# Designing a minibinder for the S-Ena endospore appendage

The target is the S-Ena type endospore appendage from Bacillaceae: MSKKKHKKHKKHKKHKSDVSTINKNCGNICGNLQLDNQVPKLDIWEIYHEKDATVFVSVYNSPTSTDSIKVQAFRKDGSSLFFNVPPGNTSSGTVDYAELIRVSRVNQGTIEGRFCLDINFQTNKD

The starting minibinder has 65 residues: MSARLYYRFTIYFDDGEIIIKQPATMSDLELLQQIAAFYPDDDIEVFKEVDGKLVYVSIEELEEN

Predicted starting complex, target first:
């Protein structure tokens, strides 16, 4: 049951060449950020999946913003990382075993920005 | 009165799911197009998230916007 209903056998069958892994890394998924008093934070990415994911997250804070963006990335192993992105800057990080990525305001300003995600499942399809 | 509208993009895999969110702005279709290009064979559902409530949004509806 299930594999034809909710997924394709794109890589679960047998071993694929390492080239297909490289192709999964060729694109980013990018979205917009707007944070203010009504939306002071947002969980931009989360996973409900038994396989582990490595996520490269990049966050741009527009120079028109009046606050820094705090980026927090939580891992399944109980650790986390965070970094701040001041207005006019872009910062990024890579998170292994990623569970949740949250963006928030550092203070009570307004934020215009963008995020980009490069999501790679850590499959053992050697 | 209510919080901003959020778009919630759920990507379904055979053994789990990923959720990506952004505020409902001018680029909801752009994000959907990127997700669909990266996961062309996986099901994607889109919801509006308004003040903690989820309302289903068809992909076709977003494509016409």

The site is mostly β-strand. The binder's second strand pairs with it through backbone hydrogen bonds to target I44, E46 and Y48, while binder I18 and I20 rest on a hydrophobic surface that includes target W45, I47, F115, L117 and F121. The binder's first helix lies over target I29 and C30.

All structures and binding outcomes here are computed predictions, with nothing measured in the lab. Residues belong to the binder unless marked as the target's.

## Trial 1

Which direction does predicted binding move with R4H/D14Y/Q34F? Sharply downward, so the starting design remains the parent sequence.

The variant cannot be placed reliably on the target. In the first helix, Q34 hydrogen-bonds to the backbone of target C30, which a phenylalanine side chain cannot do. That may explain the loss, though the two loop changes could contribute.

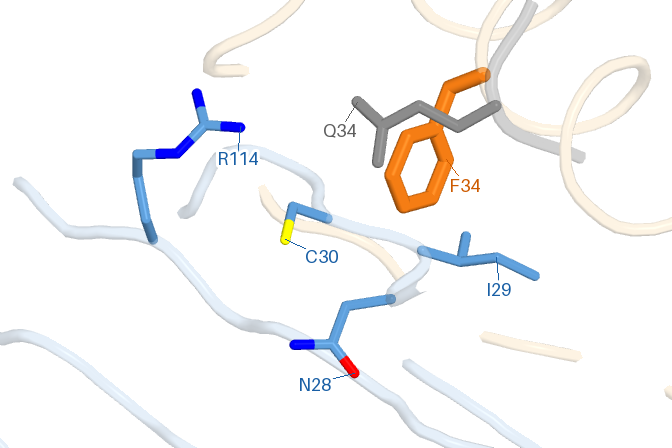
Q34F overlaid on the parent's pose near target I29 and C30, with the old side chain gray, the new one orange and target residues blue. Throughout, dashed lines are the polar contacts of just the one model drawn; the text goes by what most predictions agree on, which may be fewer bonds.

## Trial 2

What's the likely effect of K21R/T25H/E30K? A predicted gain in binding, and this becomes the parent sequence.

On the pairing strand, R21 keeps lysine's salt bridge to target E46 and adds a hydrogen bond to the backbone of target D43. In the following loop, H25 preserves the hydrogen bond to target N32 and also packs against it. K30 makes no lasting contact, so the other two changes are the likelier contributors.

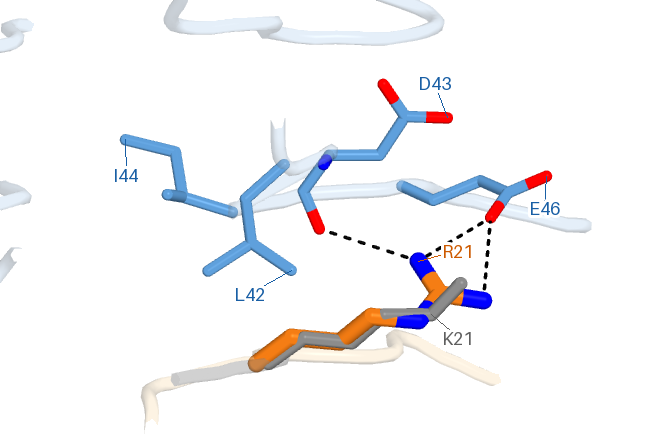
K21R beside target L42, D43, I44 and E46.

## Trial 3

Would the I18A/H25E variant bind better or worse than the parent sequence? Far worse, by prediction, and it is dropped.

No dependable bound structure emerges. Alanine removes most of the side chain that covers target W45, I47 and F121, while glutamate replaces the ring lying against target N32. This trial cannot separate the two effects.

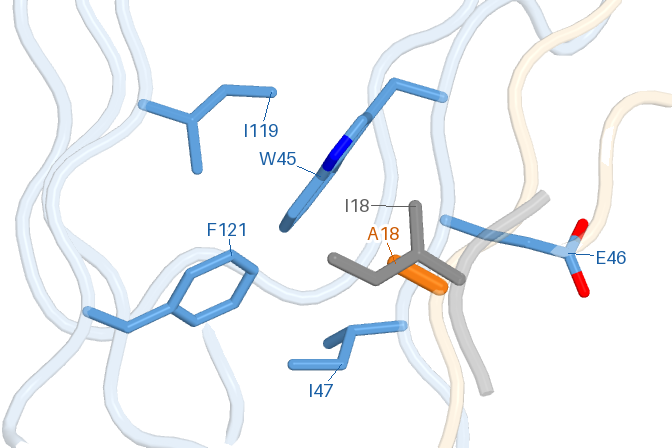
I18A beside target W45, I47 and F121.

## Trial 4

Which way does modelled binding move with F13L/F38K? Upward, and both changes carry forward.

On the first strand, L13 touches target H49 and F121 just as phenylalanine does. In the helix, K38 gives up contact with target G27 and N28 but still reaches target I29, adding a salt bridge to target D118 and a hydrogen bond to the backbone of target I119. Lysine may suit this spot because its carbon chain can pack while its charged tip finds polar partners.

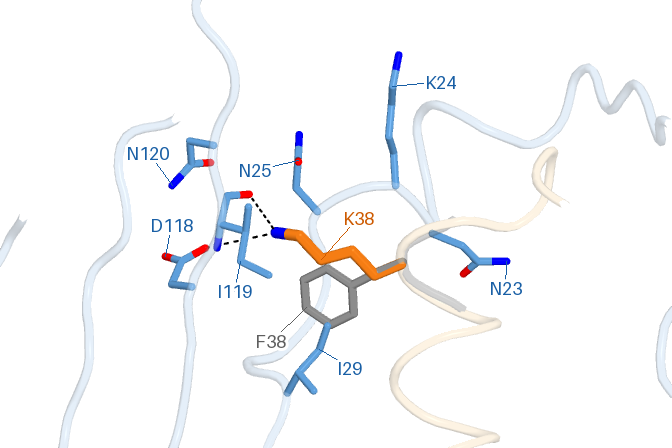
F38K near target I29, D118 and I119, with the old binder overlaid on the new pose.

## Trial 5

What is Y6I/D14E/D15G/E17Y likely to do? Improve predicted binding, so all four join the parent sequence.

I6, on the first strand, reaches target V39 as well as L42. In the turn, E14 gains contacts with target K8 and H49. G15 gives up aspartate's contacts with target H49, but replaces a like-charge encounter with target E50 by a backbone hydrogen bond. Y17 retains the pairing with target Y48. Relief of repulsion is a plausible contributor, though no change is isolated.

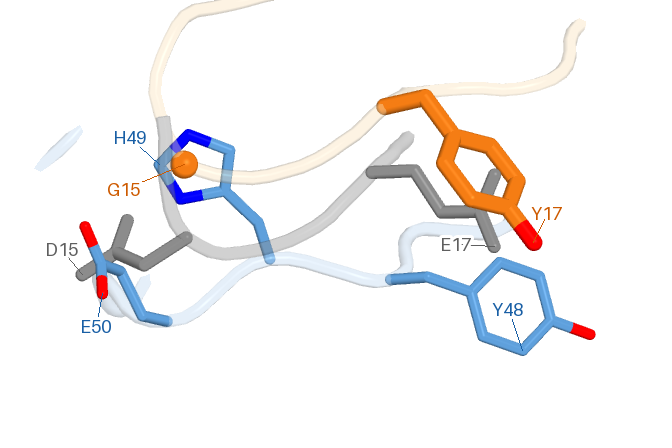
E17Y and D15G beside target Y48, H49 and E50.

## Trial 6

Would I6V/E14D/G15W bind better or worse than the parent sequence? Worse in the prediction, so the parent stays.

V6 keeps the same partners, but the shorter D14 loses target K8 and H49. W15 leans on target H49 and forfeits the backbone bond to target E50. The turn may benefit from glycine's flexibility.

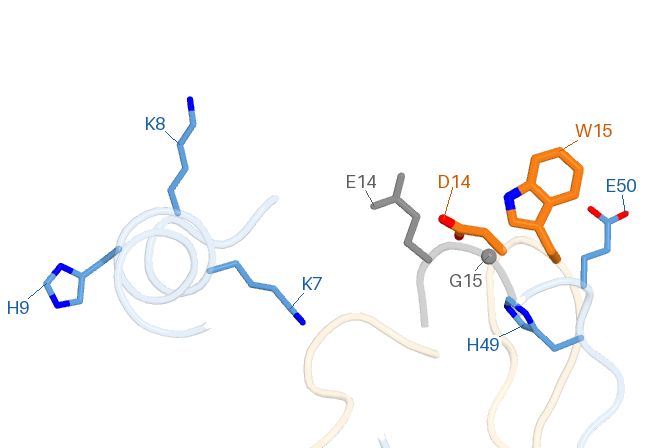
G15W and E14D near target K8, H49 and E50.

## Trial 7

Which direction does computed binding take with I20M/Y39V/D41W? Downward, and the changes are discarded.

M20 retains most of isoleucine's hydrophobic partners but loses target L117, perhaps because a flexible, unbranched chain fits this strand position less well. In the loop after the helix, V39 only grazes target I29, and W41 finds no stable partner. Nearby, K38 lets go of target I119 and bonds to the backbone of target N28.

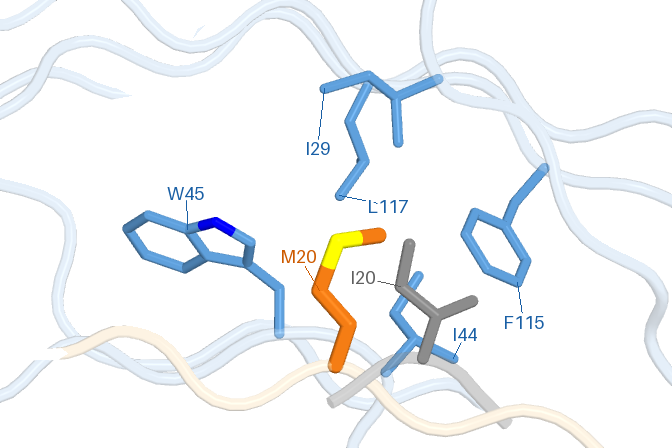
I20M among target I29, W45, F115 and L117.

## Trial 8

What's the likely effect of A3S/Q22A/Y39F? A gain in predicted binding, giving a new parent sequence.

Where tyrosine only brushes target I119 and F121, F39 packs against them, suggesting that this hydrophobic patch prefers a ring without a hydroxyl. A22 loses a hydrogen bond to the backbone of target N32 but stays on target F115, and S3 skims target Q38. Elsewhere, P23 gains target N32 and L31 gains target I29. The improvement comes although G15 and R21 lose backbone pairing and L13 leaves target F121.

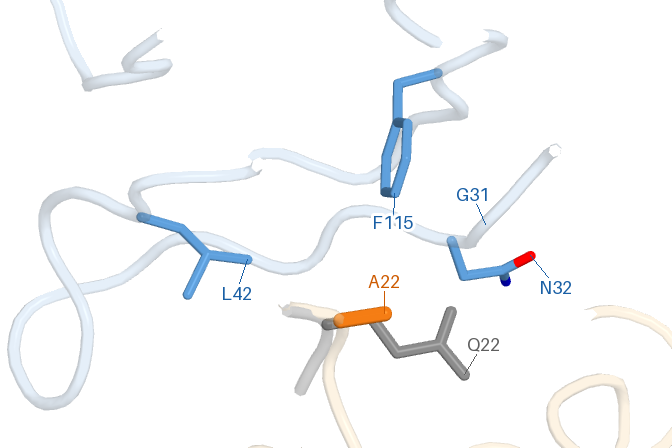
Q22A beside target N32 and F115.

## Trial 9

Would I18A/H25E/Q33R bind better or worse than the parent sequence? It is predicted to bind far worse and is set aside.

Once more, a variant containing I18A/H25E has no trustworthy placement. Helix residue Q33 has no regular target contact to lose, so suspicion falls on the recurring pair.

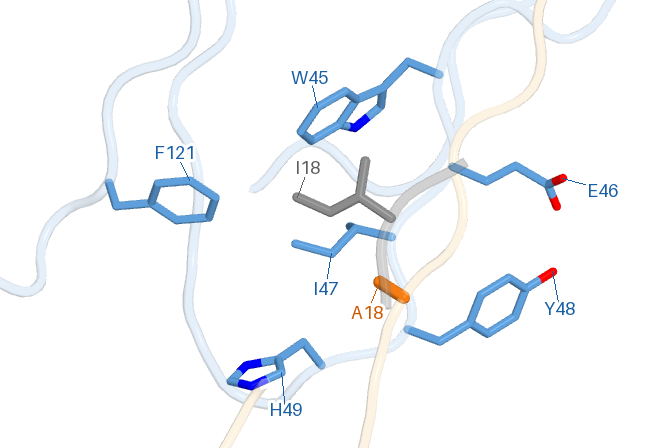
I18A overlaid on the parent's pose near target W45, I47 and F121.

## Trial 10

Which way does predicted binding go with S2K/H25E? Downward, leaving the parent sequence unchanged.

Near the N-terminus, K2 gains a hydrogen bond from its backbone to target Q38. E25 still bonds to and packs against target N32, while I20 loses target F115. The contacts at the changed positions do not explain the decline. Still, the milder loss here hints that I18A does much of the damage in trials 3 and 9.

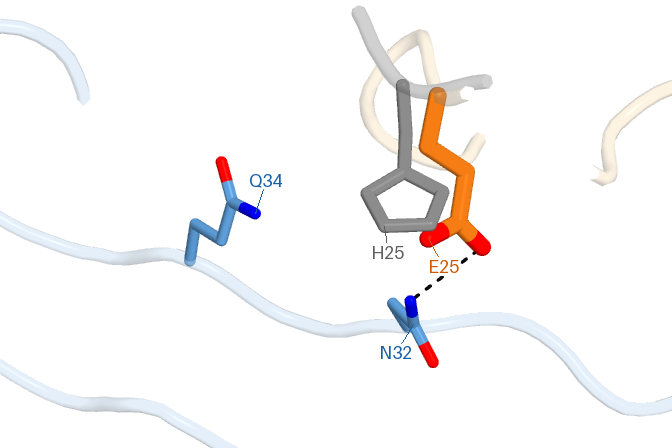
H25E beside target N32 and Q34.

## Trial 11

What should we expect from I18A/H25E/L62V? A large loss in modelled binding, so none is kept.

The binder shifts on the target. A18 still touches target W45, I47 and F121, but a methyl group offers much less surface to bury. E25 switches from target N32 to target Q34, and L31 leaves target I29. V62, in the second helix, has no lasting contact.

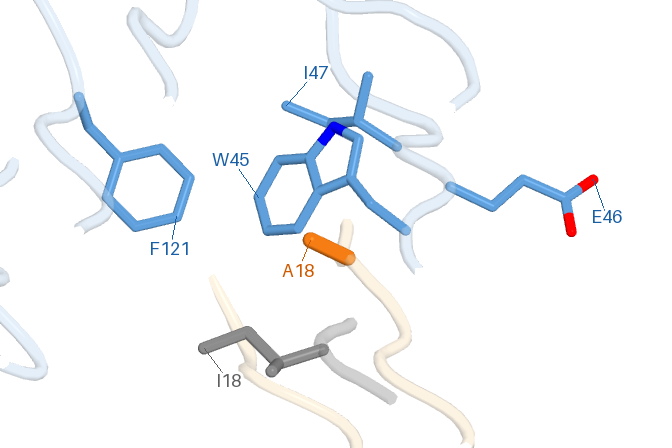
I18A near target W45, I47 and F121, with the old binder overlaid on the new pose.

## Trial 12

Would I18F/R21K/K38F bind better or worse than the parent sequence? Far worse, as computed, and the parent stands.

F18 trades target W45 for target I119, suggesting that shape matters here as well as hydrophobicity. K21 regains backbone pairing with target I44 but lacks arginine's bonds to target D43 and E46. F38 packs broadly, yet cannot hydrogen-bond to the backbone of target I119 as lysine does. Any of the three could contribute.

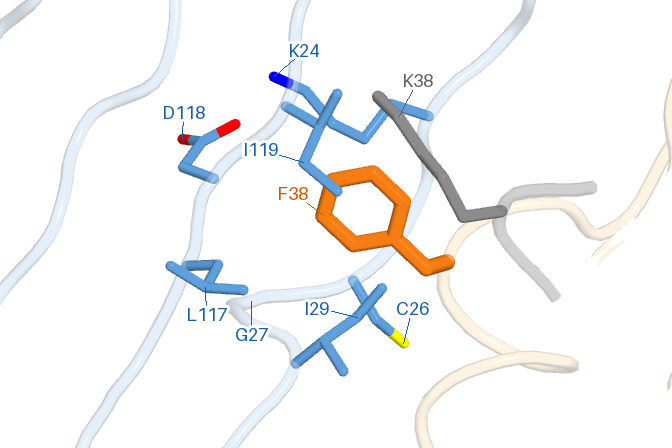
K38F near target K24, I29, D118 and I119.

## Trial 13

Where does predicted binding move with I19N/I20Y/H25T/F39T? Steeply downward, and the variant is dropped.

Without a reliable complex, the reasons are tentative. Asparagine favors strands less than isoleucine and may unsettle the pairing with target E46. Tyrosine may crowd target F115 and L117, and the threonines remove the rings that meet target N32, I119 and F121.

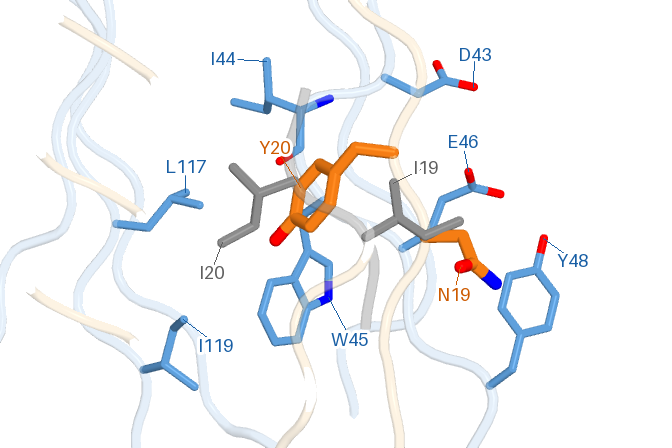
I20Y and I19N overlaid on the parent's pose near target W45, E46 and L117.

## Trial 14

What's the likely effect of E14K/H25D? A large predicted loss in binding, so neither carries forward.

K14 keeps its backbone hydrogen bond to target H49, although a positive charge near target K8 could be unfavorable. D25 bonds to target N32 without histidine's packing, and I20 loses target F115. These modest differences only partly account for so large a fall.

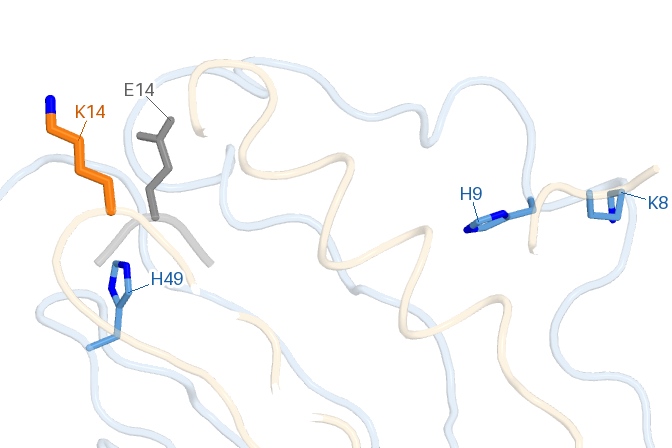
E14K near target K8, H9 and H49.

## Trial 15

Would S2K/S27G bind better or worse than the parent sequence? Worse, according to the prediction, and the parent is retained.

K2 again bonds through its backbone to target Q38, while G27 loses serine's faint contact with target N32. Packing also thins at I20, P23 and L31. Glycine may loosen the first helix, but a cost from S2K cannot be excluded.

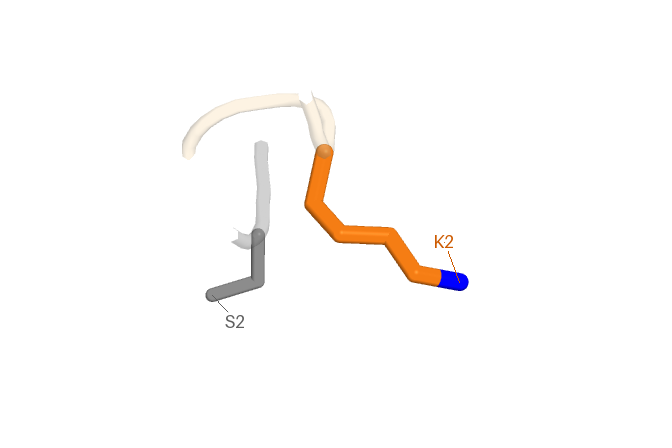
S2K with the old binder overlaid on the new pose and no target residue near enough to draw.

## Trial 16

Which direction does modelled binding move with A22S/Q34E/I35V? Far downward, so all three are discarded.

S22 adds a hydrogen bond to the backbone of target N32, and helix residues E34 and V35 keep their predecessors' partners. Farther away, R4 loses target Q34 and I6 loses target V39. The local contacts offer no clear cause, though a new charge and a smaller side chain may both suit hydrophobic target I29 poorly.

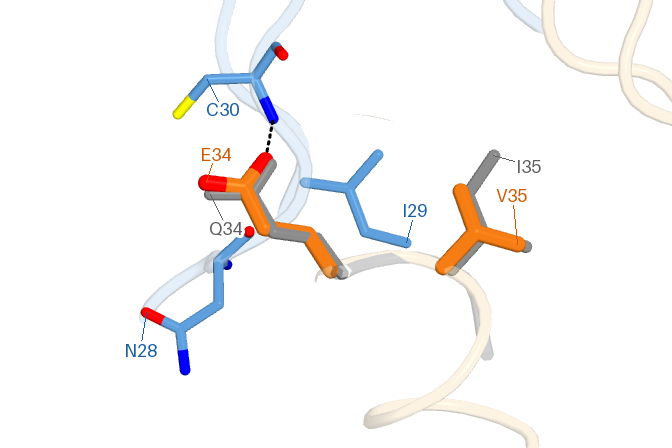
Q34E and I35V beside target N28, I29 and C30.

## Trial 17

What is S2K/I18A likely to do? Weaken predicted binding greatly, so the parent sequence stays.

The binder shifts, neither changed residue holds a contact, and packing is lost along the strand at I20, R21 and P23. Other S2K variants suffer less, while every I18A variant falls far, which points to I18 as an anchor.

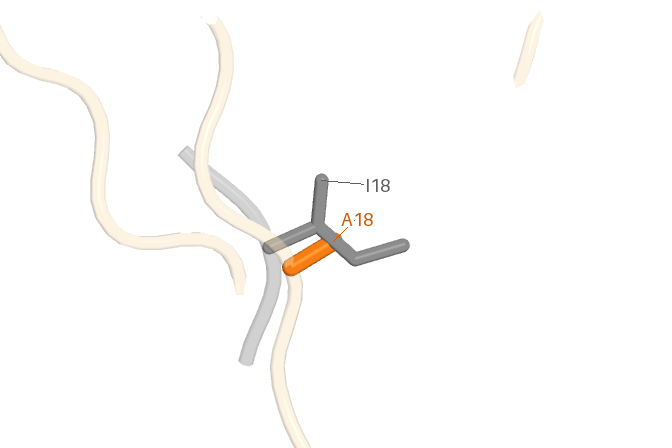
I18A with the old binder overlaid on the new pose and no target residue within drawing range.

## The resulting design

The best design comes from trial 8 and includes the changes from trials 2, 4 and 5: MSSRLIYRFTIYLEGGYIIIRAPAHMSDLKLLQQIAAKFPDDDIEVFKEVDGKLVYVSIEELEEN

Its interface is confidently modelled, and it is predicted to bind far better than the starting design.

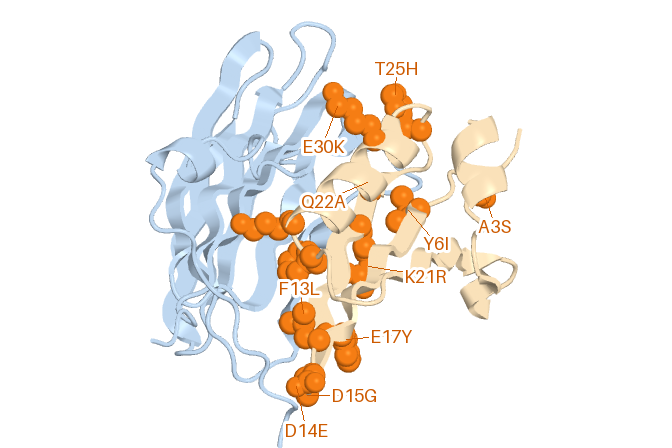
The final complex, with the target pale blue, the binder pale orange and side chains that differ from the start as orange spheres.

## What this target wants

The predictions favor a binder strand that pairs with target E46 and Y48 and covers the neighboring hydrophobic surface. Because changes come in groups, individual preferences are inferences. The best supported is isoleucine at 18, against target W45, I47 and F121. I20 and a small A22 extend that cover to target F115 and L117, while R21 supplies polar bonds to target D43 and E46.

Around this strand, the favored design places P23 and H25 against target N32, I6 on target V39 and L42, R4 by target Q34 and D36, and E14 and G15 in the turn near target H49. Its helix covers target I29 with L31, I35 and a neutral Q34 that also bonds to the backbone of target C30. K38 offers a hydrogen bond to the backbone of target I119, and F39 a nonpolar ring for target I119 and F121.

The predictions disfavor variants with alanine or phenylalanine at 18, methionine or tyrosine at 20, acidic residues at 25 or 34, tryptophan at 15, glycine at 27, or small side chains at 39. An added hydrogen bond does not by itself signal better predicted binding, especially when packing is lost elsewhere.